The target is Endonuclease-8 from Actinomycetes, possibly a single domain of it: MRLDAAIGKLRLAAVPEGHSIHRLAARHAELFAGDKVHAASPQGRFAEGAARLAGTVLEGTEAYGKHLLHHYAGELTLHVHLGLYGKFADGPGEPPPPVGQVRLRLTSDLHWLDLRGPTACELLTPPEVAALRERLGPTRCAPTPTRPGRTPGSPAARRRSRRCCWTSPWWPARG

The starting design is a 70-residue minibinder: SVDELIARAEMLIRRMHAEDRTEDYLVARFYAVPPGSPEAKRLSRMVITIMNMRMETARQLMETLAALEQ

This is the structural model for those sequences.
Amino acid sequence: MRLDAAIGKLRLAAVPEGHSIHRLAARHAELFAGDKVHAASPQGRFAEGAARLAGTVLEGTEAYGKHLLHHYAGELTLHVHLGLYGKFADGPGEPPPPVGQVRLRLTSDLHWLDLRGPTACELLTPPEVAALRERLGPTRCAPTPTRPGRTPGSPAARRRSRRCCWTSPWWPARG
Amino acid sequence: SVDELIARAEMLIRRMHAEDRTEDYLVARFYAVPPGSPEAKRLSRMVITIMNMRMETARQLMETLAALEQ
């Protein structure tokens, strides 16, 4: 096996089972989309952001490369980058007392979600989301970007391929 | 050597995943005990400890992968 292929396999093996950003985006939409959320920052480091999210409705989610976005009513976007050790946990019903360094807790009547250890957790305005996309460049796994514009993925023409997102791009080599 | 770095990366990956599973177990135990109890406080400290260990293992893995890319 060639060295670059071995490195690629190691990077893929290092991804924790729950780190597929596409699966997390789909899961979080399943849990909360269309609902008002309650939000808190038990560790405190995202207290202002949580206060701004509280009482808003989650409108949708997306994966943009290794970046998770939640789009809320009022033009608020939560941006999360898990890095190597960030993780989510979720469950039904009443949230338990928080444990560990929980950056953000979202709850609804039916579900709770905890975020621990992300490398980024911030609220973005629409211009800031646009700036993020420009810094990251197009992704092959981008959500149907035909909305805003442009044709990066004019799906018909280049329908591509979804291969692009899953080679551990949060990992240092590509930084 | 390259083979040594690959072996180290593989060991660190296994360790990181074991730490991840331990963290999940400790969190689940924390949720199962009475809030605020002495056991809950001990479990909370253990969760913080295992999180720090996993973060350090991840850091060492990043170093090892960076060395392989040279």
């Amino acid at each position: 096996m060639r060295l670059d292929a071995a490195i690629g396999k190691l990077r893929l093996a290092a991804v924790p089972e729950g780190h597929s950003i596409h699966r997390l985006a789909a899961r979080h939409a399943e849990l909360f989309a269309g609902d008002k959320v309650h939000a808190a920052s038990p560790q405190g480091r995202f207290a202002e952001g949580a206060a701004r999210l509280a009482g808003t409705v989650l409108e949708g989610t997306e994966a943009y490369g290794k970046h998770l976005l939640h789009h809320y009513a009022g033009e608020l976007t939560l941006h999360v980058h898990l890095g190597l050790y960030g993780k989510f946990a979720d469950g039904p019903g009443e949230p338990p007392p928080p444990v560990g360094q929980v950056r953000l807790r979202l709850t609804s009547d039916l579900h709770w979600l905890d975020l621990r250890g992300p490398t980024a957790c911030e609220l973005l305005t629409p211009p800031e989301v646009a700036a993020l996309r420009e810094r990251l460049g197009p992704t092959r796994c981008a959500p149907t970007p035909t909305r805003p514009g442009r044709t990066p993925g004019s799906p018909a023409a280049r329908r591509r391929s979804r291969r692009c997102c899953w080679t551990s791009p949060w990992w240092p080599a590509r930084g | 050597s390259v083979d040594e770095l690959i072996a180290r990366a593989e060991m660190l990956i296994r360790r990181m995943h074991a730490e991840d599973r331990t963290e999940d177990y400790l969190v689940a135990r924390f949720y199962a005990v009475p809030p605020g109890s002495p056991e809950a406080k001990r479990l909370s400290r253990m969760v913080i400890t295992i999180m720090n260990m996993r973060m350090e293992t991840a850091r060492q893995l990043m170093e090892t992968l960076a060395a392989l890319e040279q």

The site runs from a target helix carrying I7, L10, R11, A13 and A14, across a middle region with L84, Y85 and the positively charged K87 and R116, to a proline-rich loop spanning P96 to Q101. The binder lays two helices across this surface. All structures and binding effects described here are computed, and none has been tested in the lab. Each mutant is made from the best design so far, the incumbent, and compared with it.

What happens when E23K reverses a charge in the binder's first helix?

Prediction: The mutant is expected to be a far weaker binder. E23 forms a salt bridge with the target's R116, whereas the lysine version cannot be placed on the target with confidence. The likely cause is that an attraction has become a repulsion, in a region that also holds the target's K87.

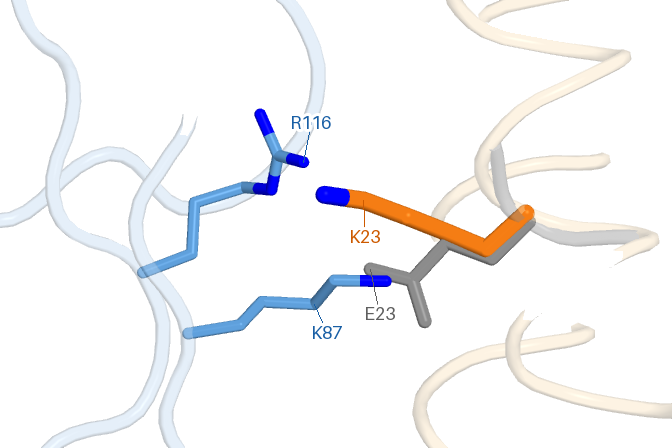
E23K laid onto the earlier design's pose, with the old side chain in gray, the new one in orange and target residues K87 and R116 in blue. These views use one predicted model apiece and draw its polar contacts as dashes; the text follows the consensus of the predictions, so the two can differ.

How does the binder respond to M55A, which shortens a side chain in its second helix?

Prediction: The replacement is predicted to be tolerated, without displacing the incumbent. Alanine rests against the target's Y85 as methionine does, although the binder's A58 loses touch with the target's L84. Methionine's extra length seems to contribute little here.

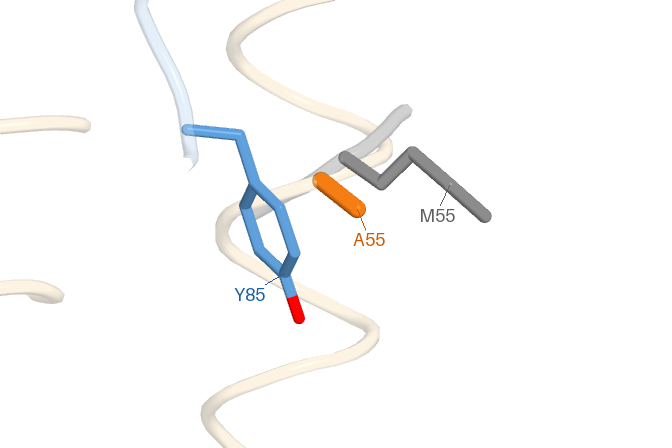
M55A beside the target's Y85.

What does M16W, a tryptophan in the first helix, do?

Prediction: Predicted affinity falls sharply. M16 lies against the target's A14, and the mutant has no reliable bound arrangement. A flexible methionine can adapt to a close fit between helices, where a broad, rigid indole ring probably runs out of room.

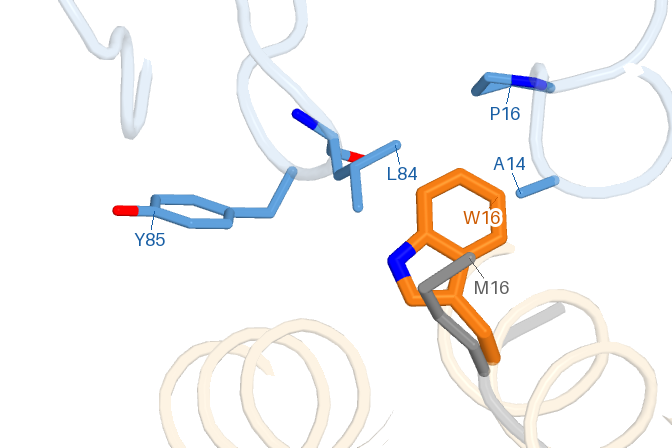
M16W with target residues A14, P16, L84 and Y85.

What about M51D, which puts a short acid in the second helix?

Prediction: Affinity is expected to stay about the same, so the incumbent remains. M51 leans on the target's R116, while aspartate instead touches the target's Y85 and hydrogen-bonds to it. Elsewhere, the binder's E23 gains a salt bridge to target K87, and its A58 leaves target L84. These gains and losses may roughly cancel.

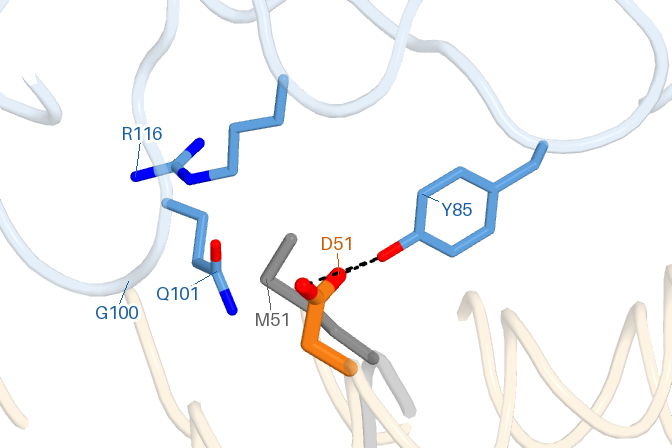
M51D among target residues Y85, G100, Q101 and R116.

How does A58R, exchanging a small side chain for a long, charged one, fare?

Prediction: The predicted effect is negative. A58, in the second helix, sits against the target's L84, and with arginine the binder's placement becomes uncertain. A methyl group suits a nonpolar neighbor at close range, so the added bulk, the charge or both could be responsible.

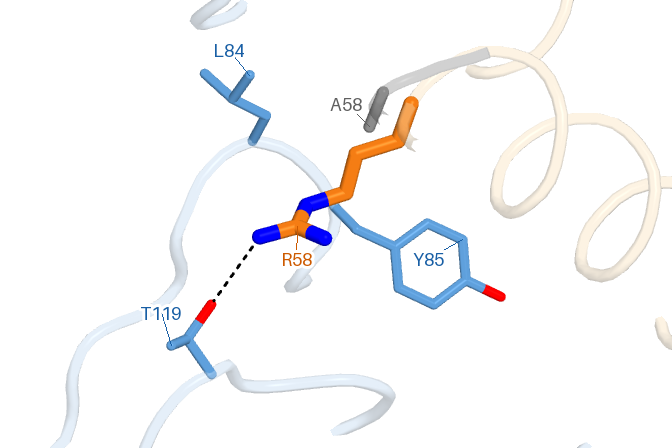
A58R with the target's L84, Y85 and T119.

Does L61N, a polar replacement one turn further along, change anything?

Prediction: It is predicted to be severely damaging. L61 only grazes the target's A14, yet the mutant yields no trustworthy model of the complex. So faint a contact does not explain the loss. Leucine may support the binder's own fold, a job for which asparagine, polar and a poor helix former, is ill suited.

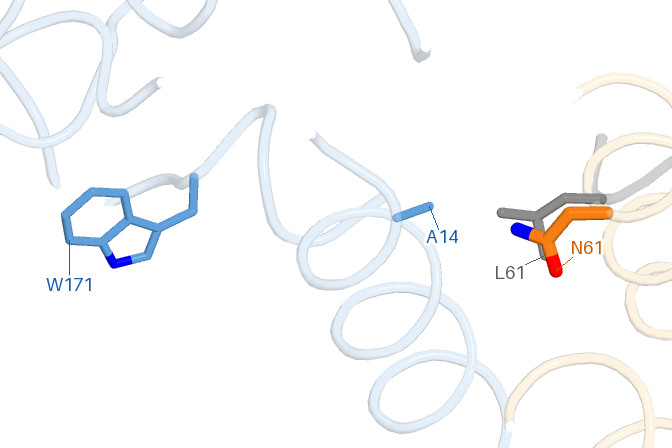
L61N with target residues A14 and W171.

What follows from D20R in the first helix?

Prediction: This replacement is expected to reduce affinity. D20 pairs with the target's K87 in a salt bridge, and no dependable binding position emerges for the mutant. As with E23K, the plausible problem is a positive charge facing a positive part of the target.

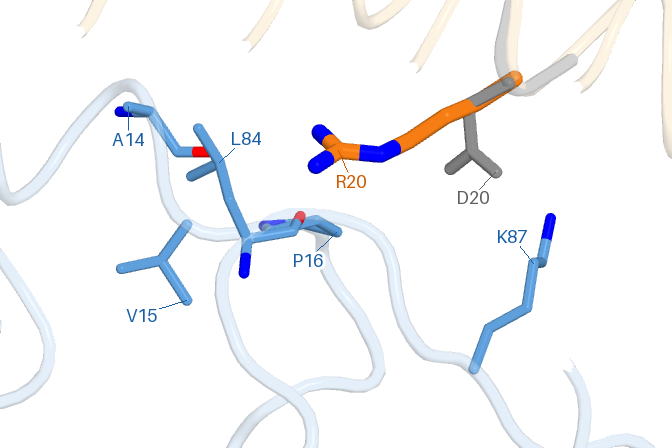
D20R laid onto the earlier design's pose, with target residues A14, V15, P16, L84 and K87.

What if E69Q removes a charge near the end of the second helix?

Prediction: The predicted effect is neutral, and the starting design stays the incumbent. E69 touches the target's I7 and forms a salt bridge with its R11. Glutamine keeps the I7 contact and hydrogen-bonds to R11, apparently an adequate substitute for the charge pair.

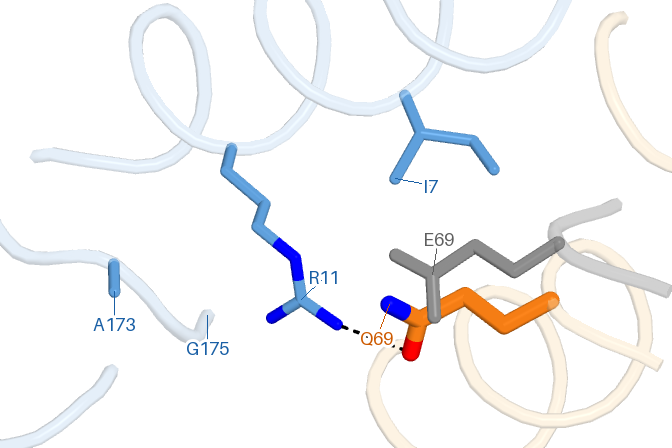
E69Q with the target's I7, R11, A173 and G175.

What comes of F30Y, which adds a hydroxyl to a ring in the first helix?

Prediction: The mutant is expected to be a stronger binder, and it becomes the incumbent. F30 lies on P97 and V99 in the target's proline-rich loop. Tyrosine stays on V99 and hydrogen-bonds to the backbone of P97. The benefit probably comes from reaching a backbone carbonyl while still covering nonpolar surface.

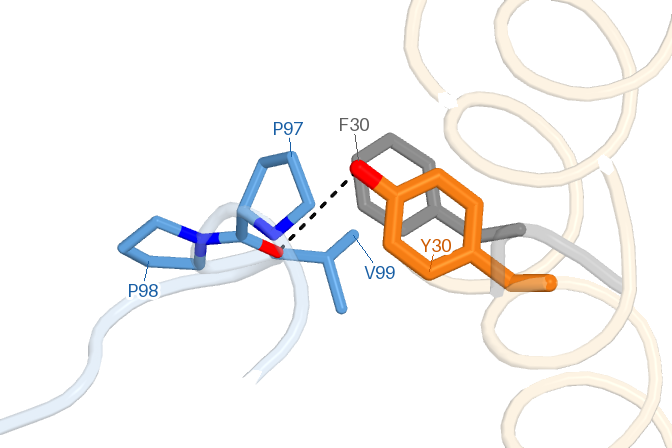
F30Y beside target residues P97, P98 and V99.

With F30Y carried forward, how does M51E do?

Prediction: Predicted affinity falls. In the incumbent, M51 contacts the target's R116 and makes a backbone hydrogen bond to its Y85. Glutamate forms a salt bridge with R116, touches the target's G100 and Q101, and hydrogen-bonds to the Q101 backbone. These contacts look favorable and do not account for the result. Nor is charge alone a sufficient explanation, since aspartate is tolerated here in the starting design.

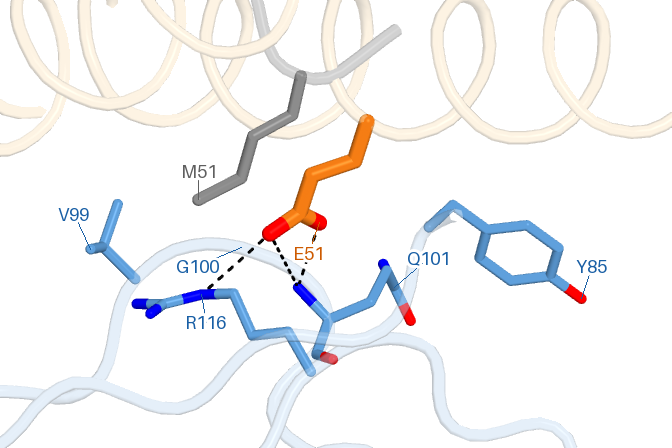
M51E among the target's Y85, V99, G100, Q101 and R116.

What is the effect of R54M, which takes a positive charge out of the second helix?

Prediction: The replacement is predicted to be damaging. R54 sits near a like charge, the target's K87, but it also lies against the target's Y85 and hydrogen-bonds to that residue's backbone. Methionine keeps only the packing. The binder's M51 also leaves target R116, while its M16, E23 and V27 gain contacts with target L84, R116 and V99, respectively. The lost hydrogen bond may outweigh both these gains and any relief from repulsion.

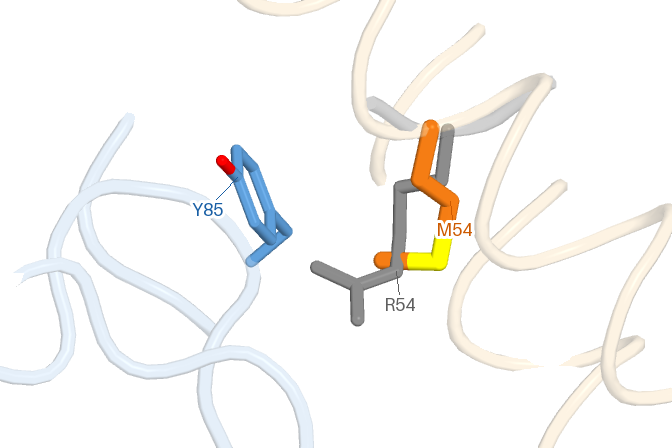
R54M beside the target's Y85, with the old binder laid onto the new pose.

How does H17L, a nonpolar replacement in the first helix, turn out?

Prediction: It is expected to enhance affinity, making F30Y+H17L the incumbent. H17 hydrogen-bonds to the target backbone at A13, A14 and V15. Leucine gives that up and rests on the target's P16. Polar groups must shed water to bond at an interface, so histidine's bonds may be worth less than they appear, and a nonpolar side chain may better suit this stretch of nonpolar residues.

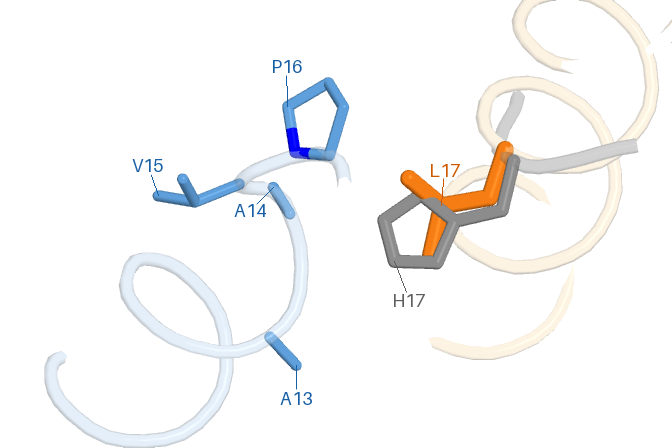
H17L with target residues A13, A14, V15 and P16.

What happens when L65A trims a side chain in the second helix?

Prediction: This mutant is expected to be a weaker binder. L65 covers the target's L10 and R11, whereas alanine contacts the target's W170 and W171. The binder's L68 and E69 both lose target I7, and its D20 loses target P16. New contacts, from binder E10 to target L10 and binder L61 to target W170, evidently do not compensate. The pattern suggests that a large side chain keeps this end seated on the target helix.

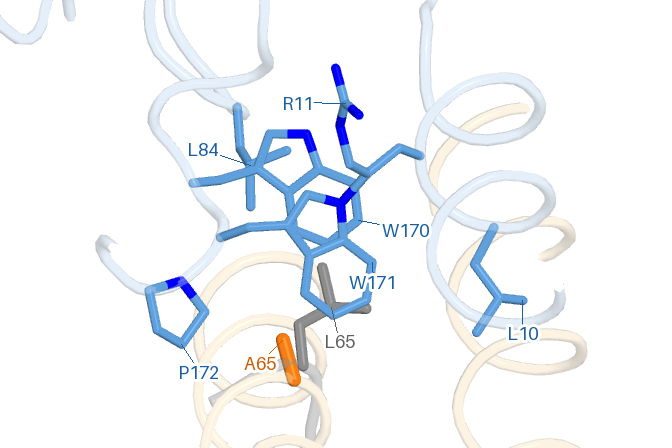
L65A with the target's L10, R11, L84, W170, W171 and P172.

What does S44N do, earlier in the same helix?

Prediction: Predicted affinity rises, and the incumbent is now F30Y+H17L+S44N. S44 scarcely reaches the target's V99, while asparagine hydrogen-bonds to the backbone of the target's G100. The binder's M16, E23 and V27 gain contacts with target L84, R116 and V99, and its L61 leaves L84. The same gains accompany the unfavorable R54M, so the longer side chain's new hydrogen bond is the likelier explanation.

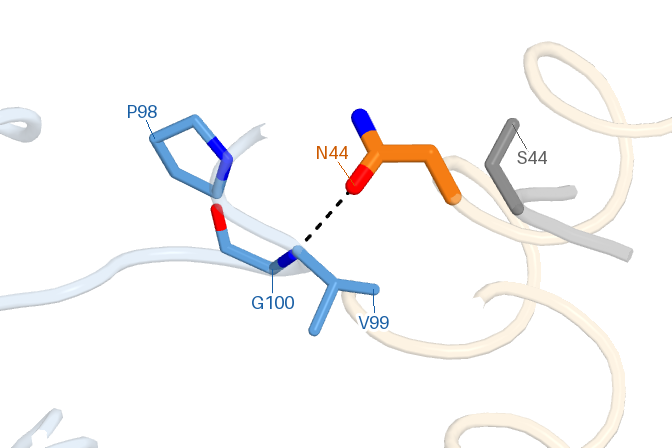
S44N beside target residues P98, V99 and G100.

How about L65F, an aromatic ring in place of leucine?

Prediction: Little change in affinity is expected, and leucine stays. Phenylalanine keeps the contacts with the target's L10 and R11 and adds its A14, but the binder's A9 loses L10. Taken with L65A, this suggests that the position needs nonpolar bulk more than an exact shape.

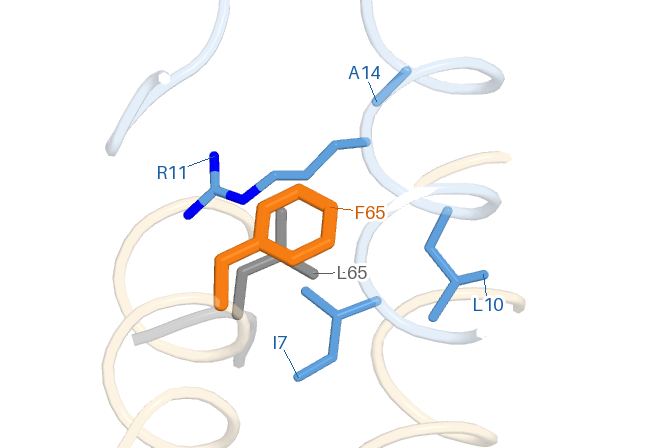
L65F with the target's I7, L10, R11 and A14.

What results from L17V, a shorter, branched side chain in the first helix?

Prediction: It is predicted to be tolerated, leaving the incumbent in place. Leucine touches the target's P16, but valine makes no consistent target contact, and the binder's M16 loses target A14. The P16 contact therefore seems dispensable, and the predicted gain from H17L may owe more to removing histidine.

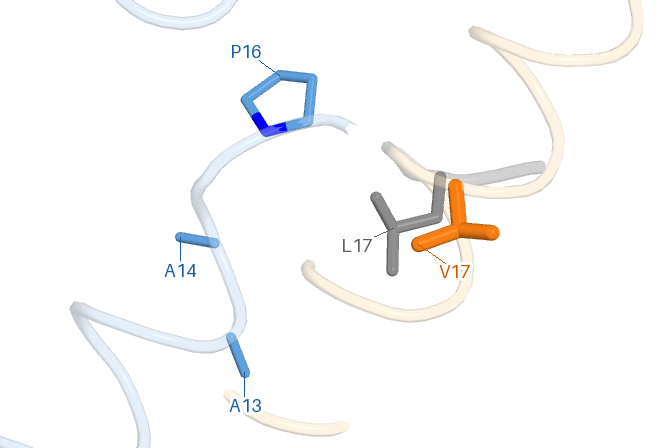
L17V with target residues A13, A14 and P16.

What does the charge reversal E10R do in the first helix?

Prediction: Predicted affinity holds roughly steady, and the replacement is not kept. Glutamate and arginine alike only brush the target's L10. Unlike the binder's D20 and E23, this position has no salt bridge with the target to lose, which probably explains its indifference to charge.

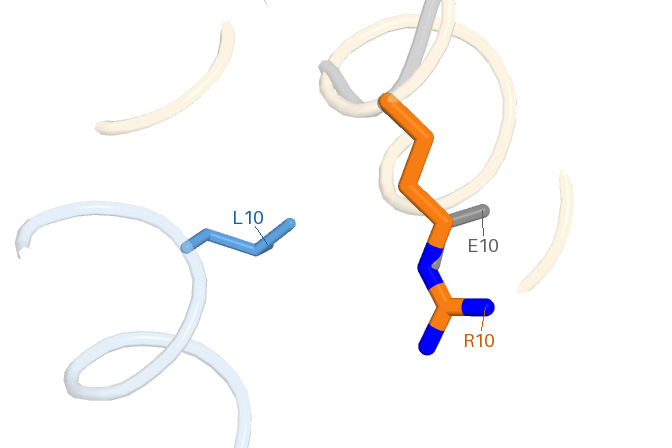
The binder's E10R beside the target's L10.

The best design overall is F30Y+H17L+S44N, which has a confidently modeled interface and is expected to be a far stronger binder than the starting design: SVDELIARAEMLIRRMLAEDRTEDYLVARYYAVPPGSPEAKRLNRMVITIMNMRMETARQLMETLAALEQ

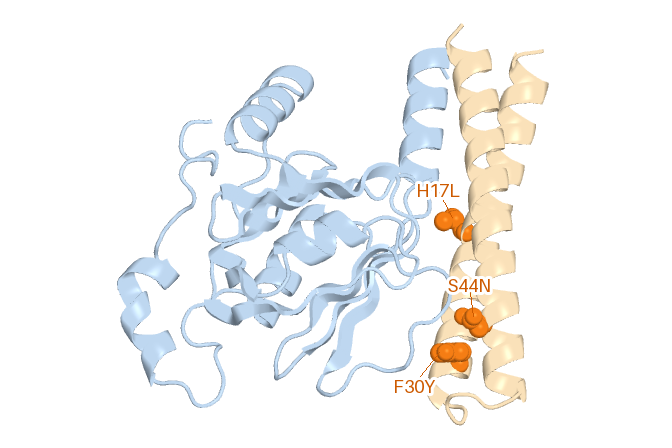
The final complex, with the target in pale blue, the binder in pale orange and the side chains that differ from the start as orange spheres.

Along the target helix, the predictions favor a nonpolar binder face built from A9, I13, M16, L65 and L68. Position 65 needs bulk, with leucine or phenylalanine preferred to alanine, while position 16 does much better with methionine than tryptophan. At 17, leucine or valine is preferable to histidine. Leucine is also worth keeping at 61, despite its marginal contact.

In the middle of the site, the predictions favor acids at binder positions 20 and 23, which join D24 in facing the target's K87 and R116. They also favor arginine at 54, bonded to the backbone of target Y85, and a small residue at 58 against target L84. Binder positions 10, 55 and 69 accept the replacements tried.

At the proline-rich loop, the predictions favor nonpolar cover from the binder's V27, Y31, P35 and V47, combined with side chains that hydrogen-bond to the target backbone. In the final model, binder Y30 bonds to target P98 rather than P97, and binder N44 bonds to target G100. The binder changes they argue against are positive charges at 20 and 23, oversized residues at 16 and 58, glutamate at 51, methionine at 54, asparagine at 61 and alanine at 65.